Scientist: The target is a DUF309 domain-containing protein from Rhodobacterales.

Target sequence: MPERPGHIDLPPHAYVPGQTPRHPEDLFDPVKASVTGEVPVAELHRTEAWRAGRAYFEAGYYWECHEVLEAVWMRTPEGSQERDITQALIQLANARLKITMRRPRAAWRLCNMVAGHLARCDADALILGLRVPELRELVAQTRRSLERQGNAI

Starting binder: SLLDEILRAGGLTEDMMEQFKKKLKKEQAKFAAQVKDILEEASASGDMSEEDVAAKIRQGYSDMLTPLSMFFDAYAD

Colleague: Every structure and every effect on binding here is a model's prediction, with nothing measured.

Scientist: The first swap is D52E, in binder helix 3, where the aspartate has no lasting contact with the target. Would it be a step backward?

Colleague: No, the prediction is more like standing still. Glutamate makes no lasting contact either, and keeping the same charge away from the interface probably changes little. The starting design remains the current lead.

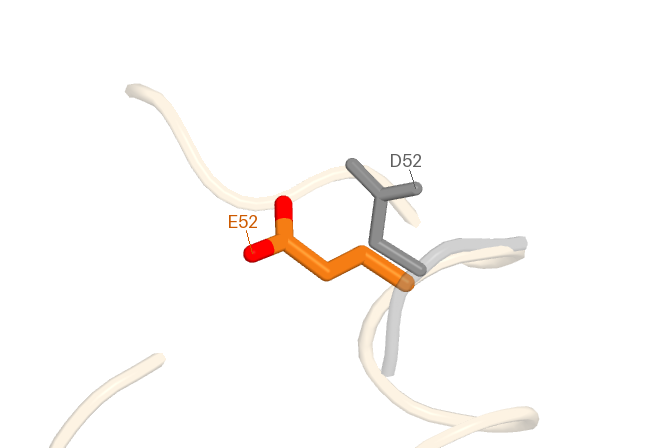
D52E, with the old side chain gray and the new one orange; target residues, blue in the close-ups, are too distant to appear here. Only one of the repeated predictions is pictured each time, with dashes for its possible hydrogen bonds; the discussion ignores those that don't recur across predictions.

Scientist: Binder D73, in helix 3, has a backbone hydrogen bond with target R109 and rests against target M113. Would the D73V variant outcompete the current lead?

Colleague: No, it is predicted to lose. The model finds no convincing placement for it, so there are no new contacts to read. Valine branches close to the backbone and may suit this stretch of helix poorly.

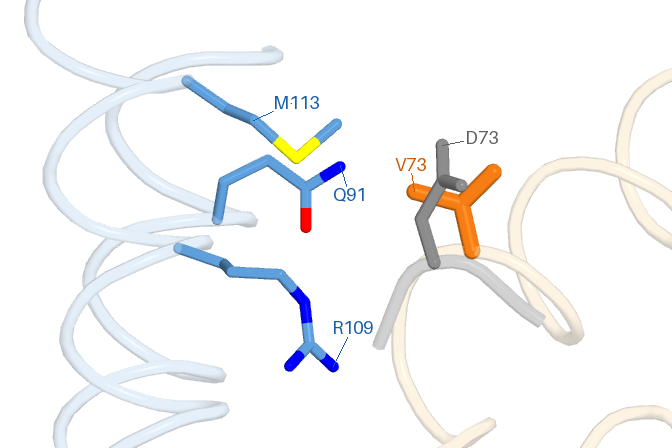
D73V with target Q91, R109 and M113.

Scientist: In binder helix 2, Q19 hydrogen-bonds to target Y15 and lies against both that ring and target R22. Is Q19I harmful or helpful?

Colleague: Helpful, by the prediction, and it becomes the current lead. Isoleucine gives up the hydrogen bond but still touches both residues, while the salt bridge to target R22 passes from binder D15 to binder E18. A nonpolar side chain may fit better against the tyrosine ring and the arginine's hydrocarbon stem.

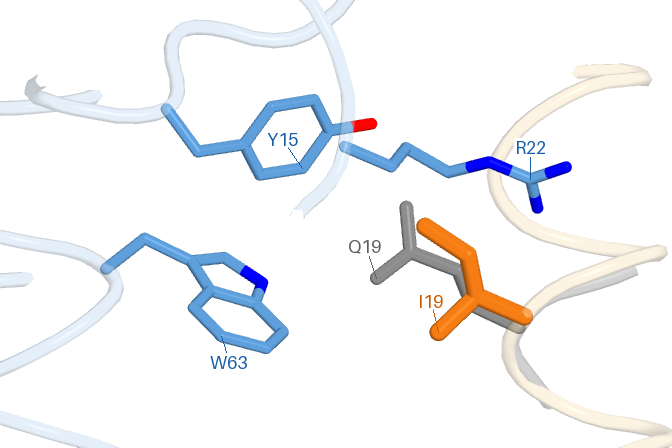
Q19I with target Y15, R22 and W63.

Scientist: Binder D63, in helix 3, leans on target M74. Would binding be better or worse after D63K?

Colleague: Neither, it is expected to be similar. Lysine keeps that contact despite the reversed charge, which suggests charge matters little here in this design. We keep aspartate.

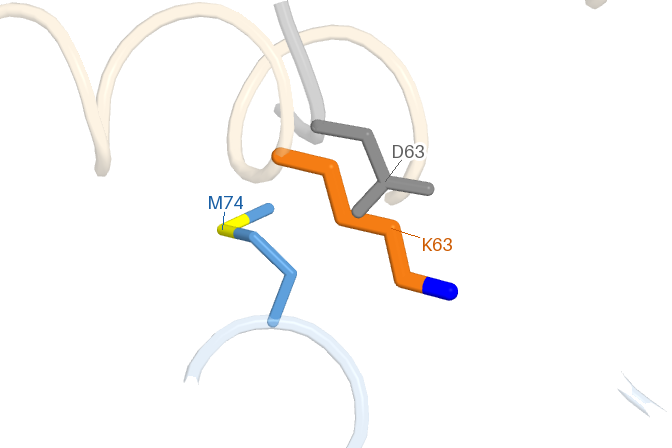
D63K with target M74.

Scientist: D77, in the binder's tail, forms salt bridges with target K98 and R103. Would D77N be a step backward?

Colleague: Yes, predicted binding worsens. Asparagine replaces the bridges with a hydrogen bond to target R103. Binder D73 gains a hydrogen bond to target Q91, but binder P67 and Y75 lose their packing against target M74 and H66, respectively. The likeliest cost is removing a negative charge beside a positive patch.

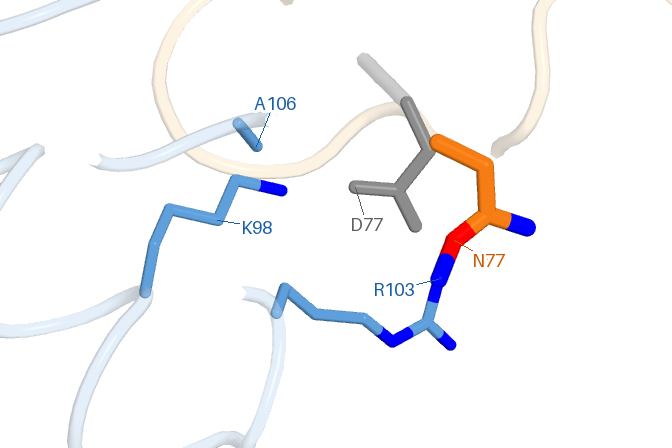
D77N with target K98, R103 and A106.

Scientist: Back to binder D73, with its backbone bond to target R109 and its contact with target M113. Would the D73M variant outcompete the current lead?

Colleague: No, the model suggests it would lose. Methionine still meets target M113, but the backbone bond is gone. A greasier side chain apparently fails to make up for it.

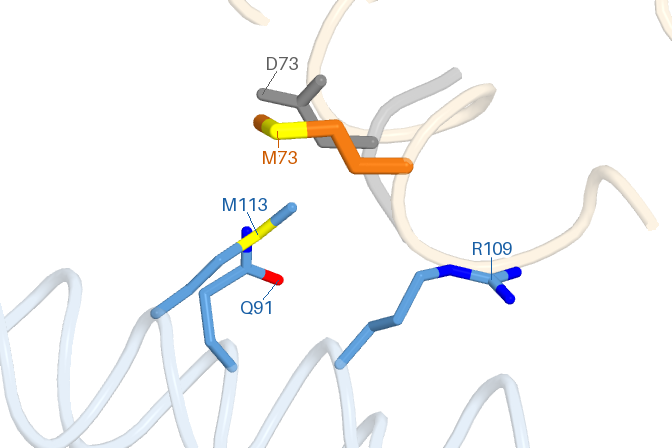
D73M with target Q91, R109 and M113.

Scientist: Is D63H, at the binder position touching target M74, harmful or helpful?

Colleague: Harmful, going by the prediction. Histidine touches the same methionine, so the contacts don't explain the decline.

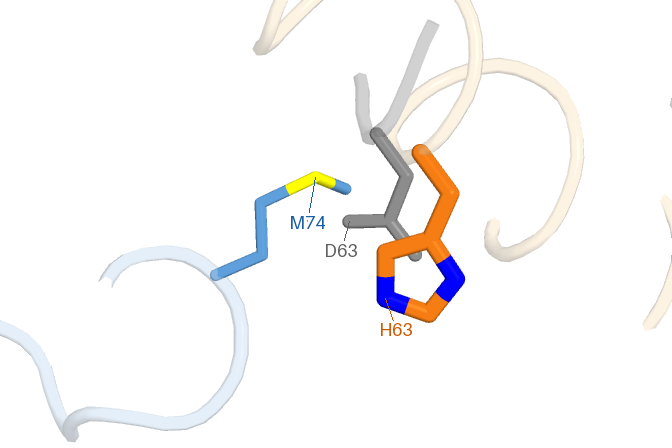
D63H with target M74.

Scientist: Binder A74, late in helix 3, sits against target N94. Would binding be better or worse after A74Y?

Colleague: Far worse, as modelled, and no reliable bound arrangement emerges. Alanine probably occupies a space too tight for a tyrosine ring.

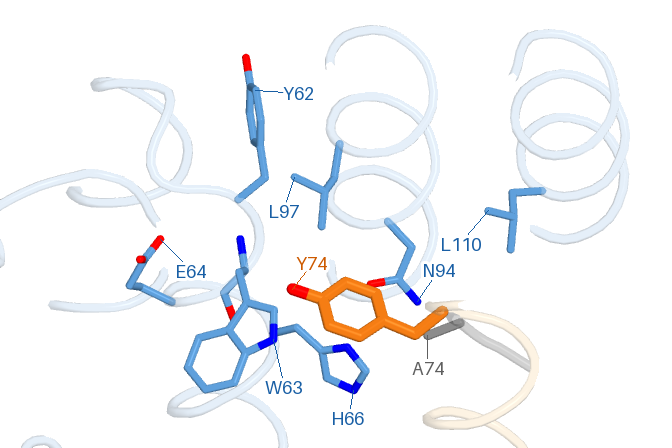
A74Y with surrounding target residues, including W63, H66, N94 and L97.

Scientist: D63V puts valine where the binder's aspartate meets target M74. Would that be a step backward?

Colleague: Yes, predicted binding worsens greatly, and the binder cannot be placed with any certainty. Lost charge alone seems an unlikely cause, since lysine is tolerated. Valine's branched shape may be awkward in this helix, though that would not explain the histidine result.

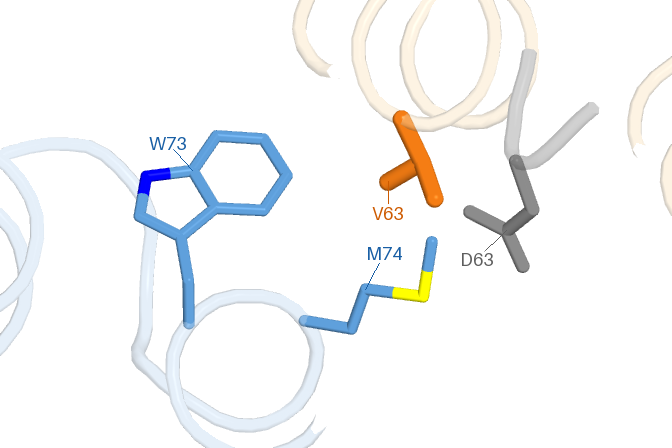
D63V with target W73 and M74.

Scientist: Binder Y75 ends helix 3. It presses against target W63 and H66, hydrogen-bonds to both, and has a backbone bond with target K98. Would the Y75L variant outcompete the current lead?

Colleague: Yes, by a wide predicted margin, so the current lead is now Q19I/Y75L. Leucine nestles against target P17 and W63 and keeps the backbone bond. Binder D63 gains a salt bridge to target R83 while nearing the like-charged target E78, and binder P67 reaches target W73. Packing is lost between binder M16, P67 and A74 and target Y15, M74 and N94, respectively. Such scattered changes suggest that the smaller, nonpolar side chain lets the whole helix settle differently, outweighing the tyrosine's hydrogen bonds.

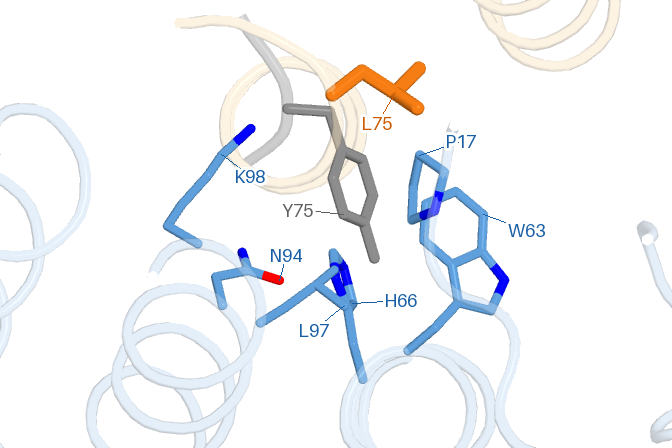
Y75L with nearby target residues, including P17, W63, H66 and K98.

Scientist: Binder P67 lies within helix 3, against target E70 and W73. Is P67V harmful or helpful?

Colleague: Helpful, the model says, and it joins the current lead. Valine keeps both contacts, and binder D63 now touches target W73 too. Proline lacks the backbone NH that helices use for hydrogen bonding, so even valine may give a more regular helix.

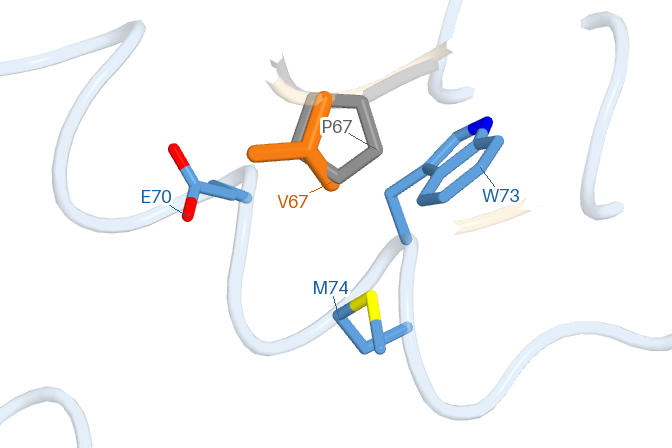
P67V with target E70, W73 and M74.

Scientist: Earlier in that helix, binder Q59 rests on target E78. Would binding be better or worse after Q59R?

Colleague: Neither, it is computed to be similar, so glutamine stays. Arginine only grazes target E78, and binder D63 is no longer close to that like charge. The opposite charges form no salt bridge, which may be why nothing is gained.

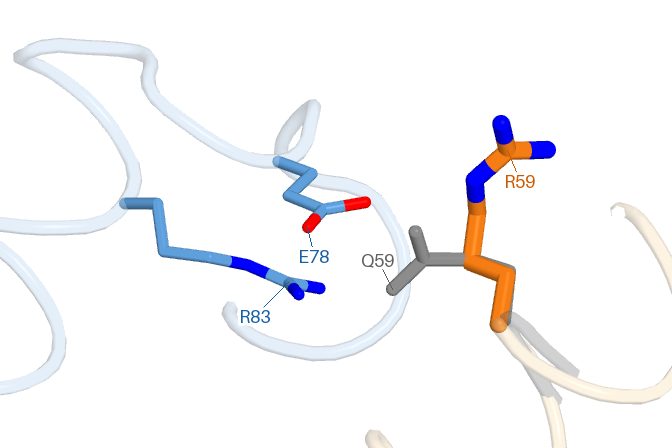
Q59R with target E78 and R83.

Scientist: In the current lead, binder D73 hydrogen-bonds to target Q91, has a backbone bond with target K98 and touches target L110. Would D73N be a step backward?

Colleague: No, predicted binding holds level, and the current lead stands. Asparagine keeps only the contact with target L110, so the charge and those hydrogen bonds seem dispensable.

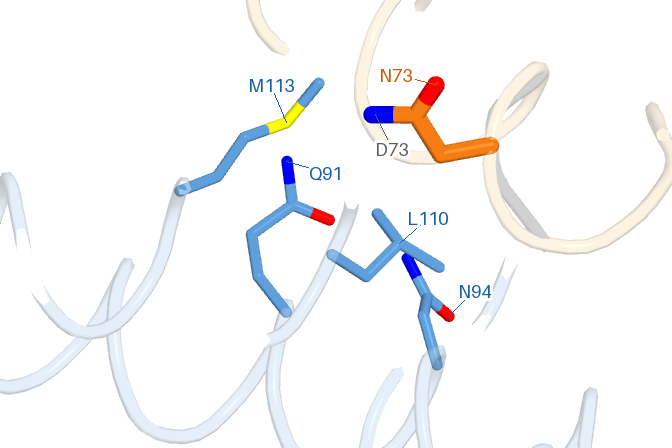
D73N with target Q91, N94, L110 and M113.

Scientist: Binder K26, in helix 2, just brushes target E25. Would the K26Q variant outcompete the current lead?

Colleague: Plausibly not; they look evenly matched in the model. Glutamine makes the same glancing contact, so the lysine's charge probably contributes little.

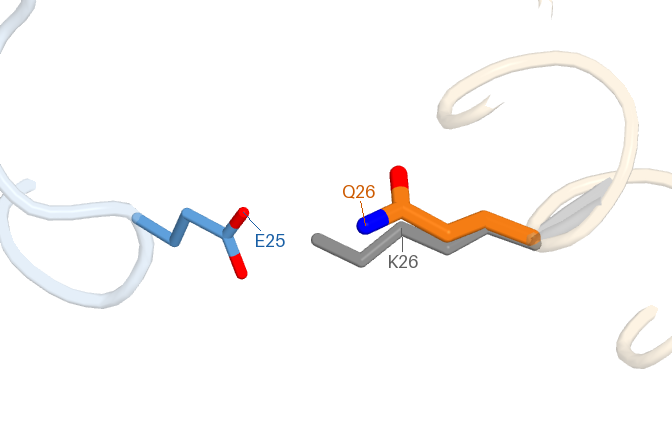
K26Q with target E25.

Scientist: In the same helix, binder E18 now only skims target R22. Is E18Q harmful or helpful?

Colleague: Neither, according to the prediction. Glutamine has no persistent partner on the target, but there is apparently little contact left to lose.

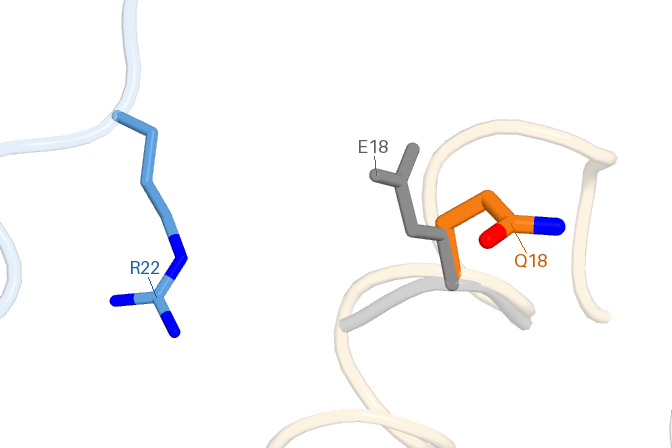
E18Q with target R22.

Scientist: Take binder K26 again, at the fringe of target E25. Would binding be better or worse after K26N?

Colleague: It is expected to be about the same. The shorter asparagine has no stable contact with the target, again suggesting a peripheral position.

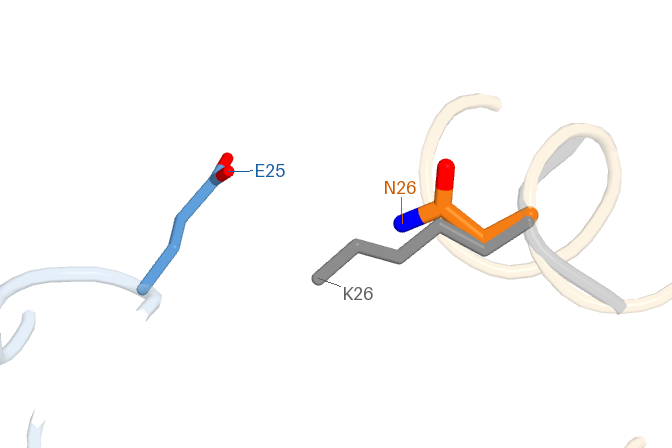
K26N with target E25.

Scientist: Binder L2, in helix 1, makes no sustained target contact. Would L2K be a step backward?

Colleague: No, in the model it amounts to standing still. Lysine also stays off the interface, which probably explains why the added charge goes unnoticed.

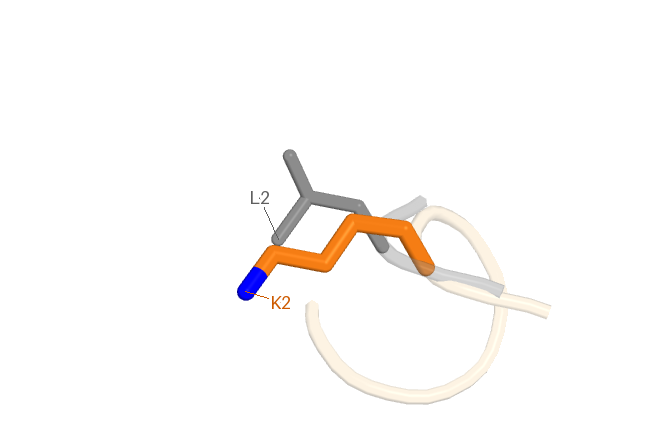
L2K, with no target residue near enough to draw.

Scientist: Binder D73 still engages target Q91, K98 and L110. Would the D73S variant outcompete the current lead?

Colleague: Plausibly not; the prediction is roughly a tie. Serine retains just the backbone bond with target K98. Small polar residues seem acceptable here, whereas valine and methionine fare worse, although those swaps belong to earlier leads with different contacts.

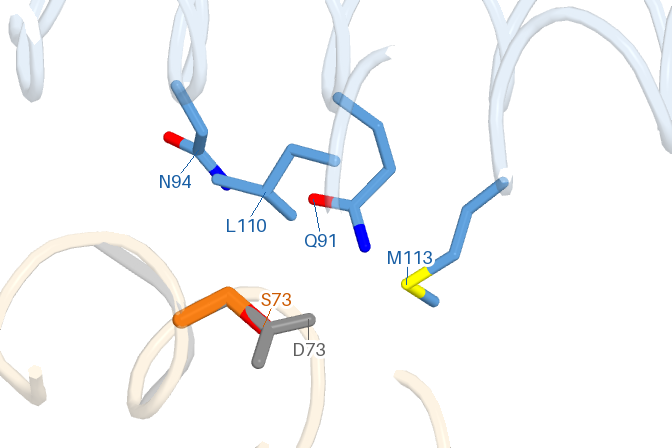
D73S with target Q91, N94, L110 and M113.

Scientist: Binder D63 now lies against target W73 and M74, forms a salt bridge with target R83 and sits near the negative target E78. Is D63N harmful or helpful?

Colleague: Neither, as computed, so aspartate stays. Asparagine keeps the packing and hydrogen-bonds to target R83, while binder M70 loses touch with target Q91. Giving up an attraction and a repulsion together may roughly cancel out.

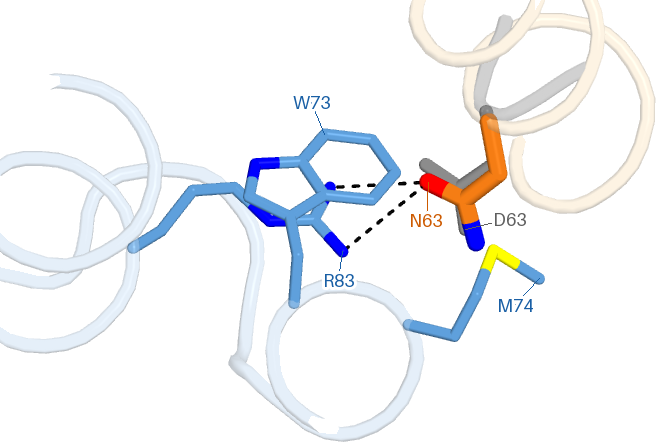
D63N with target W73, M74 and R83.

Scientist: Which variant is best overall?

Colleague: Q19I/P67V/Y75L, which is predicted to bind far better than the start and has a confidently modelled interface.

Its sequence: SLLDEILRAGGLTEDMMEIFKKKLKKEQAKFAAQVKDILEEASASGDMSEEDVAAKIRQGYSDMLTVLSMFFDALAD

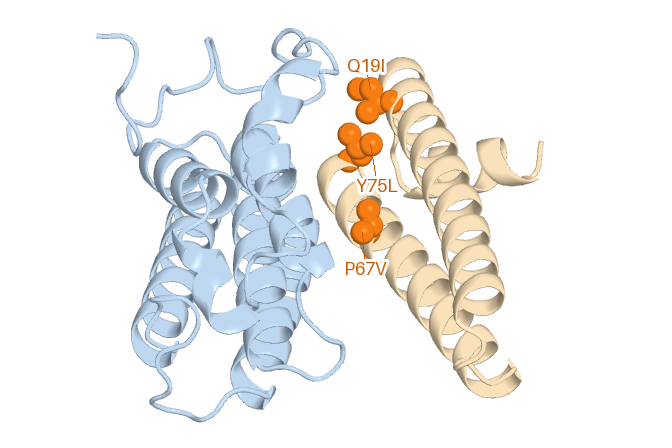
The final complex, with the target pale blue, the binder pale orange and the Q19I/P67V/Y75L side chains as orange spheres.

Scientist: So what does this target want from a binder?

Colleague: The predictions favor a nonpolar face built from medium-sized side chains. On binder helix 3, L75 meets target P17 and W63, and V67 meets target E70 and W73. Binder M70, which no variant changes, lies against target W73, Q87, I90 and Q91. On binder helix 2, isoleucine is preferred to glutamine at position 19, beside target R22.

Around that face, they favor a negative side chain at binder 77, near target K98 and R103, and a small polar one at binder 73. Aspartate or asparagine suits binder 63, with lysine tolerated in an earlier lead. Binder K22 and K23 form salt bridges with target E25 and E70, though their worth is untested.

On the binder, they argue against tyrosine at 74 or 75, proline at 67, valine or methionine at 73, valine or histidine at 63, and neutralizing 77. The swaps at binder 2, 18, 26, 52 and 59, at or beyond the edge of the interface, offer no predicted gain.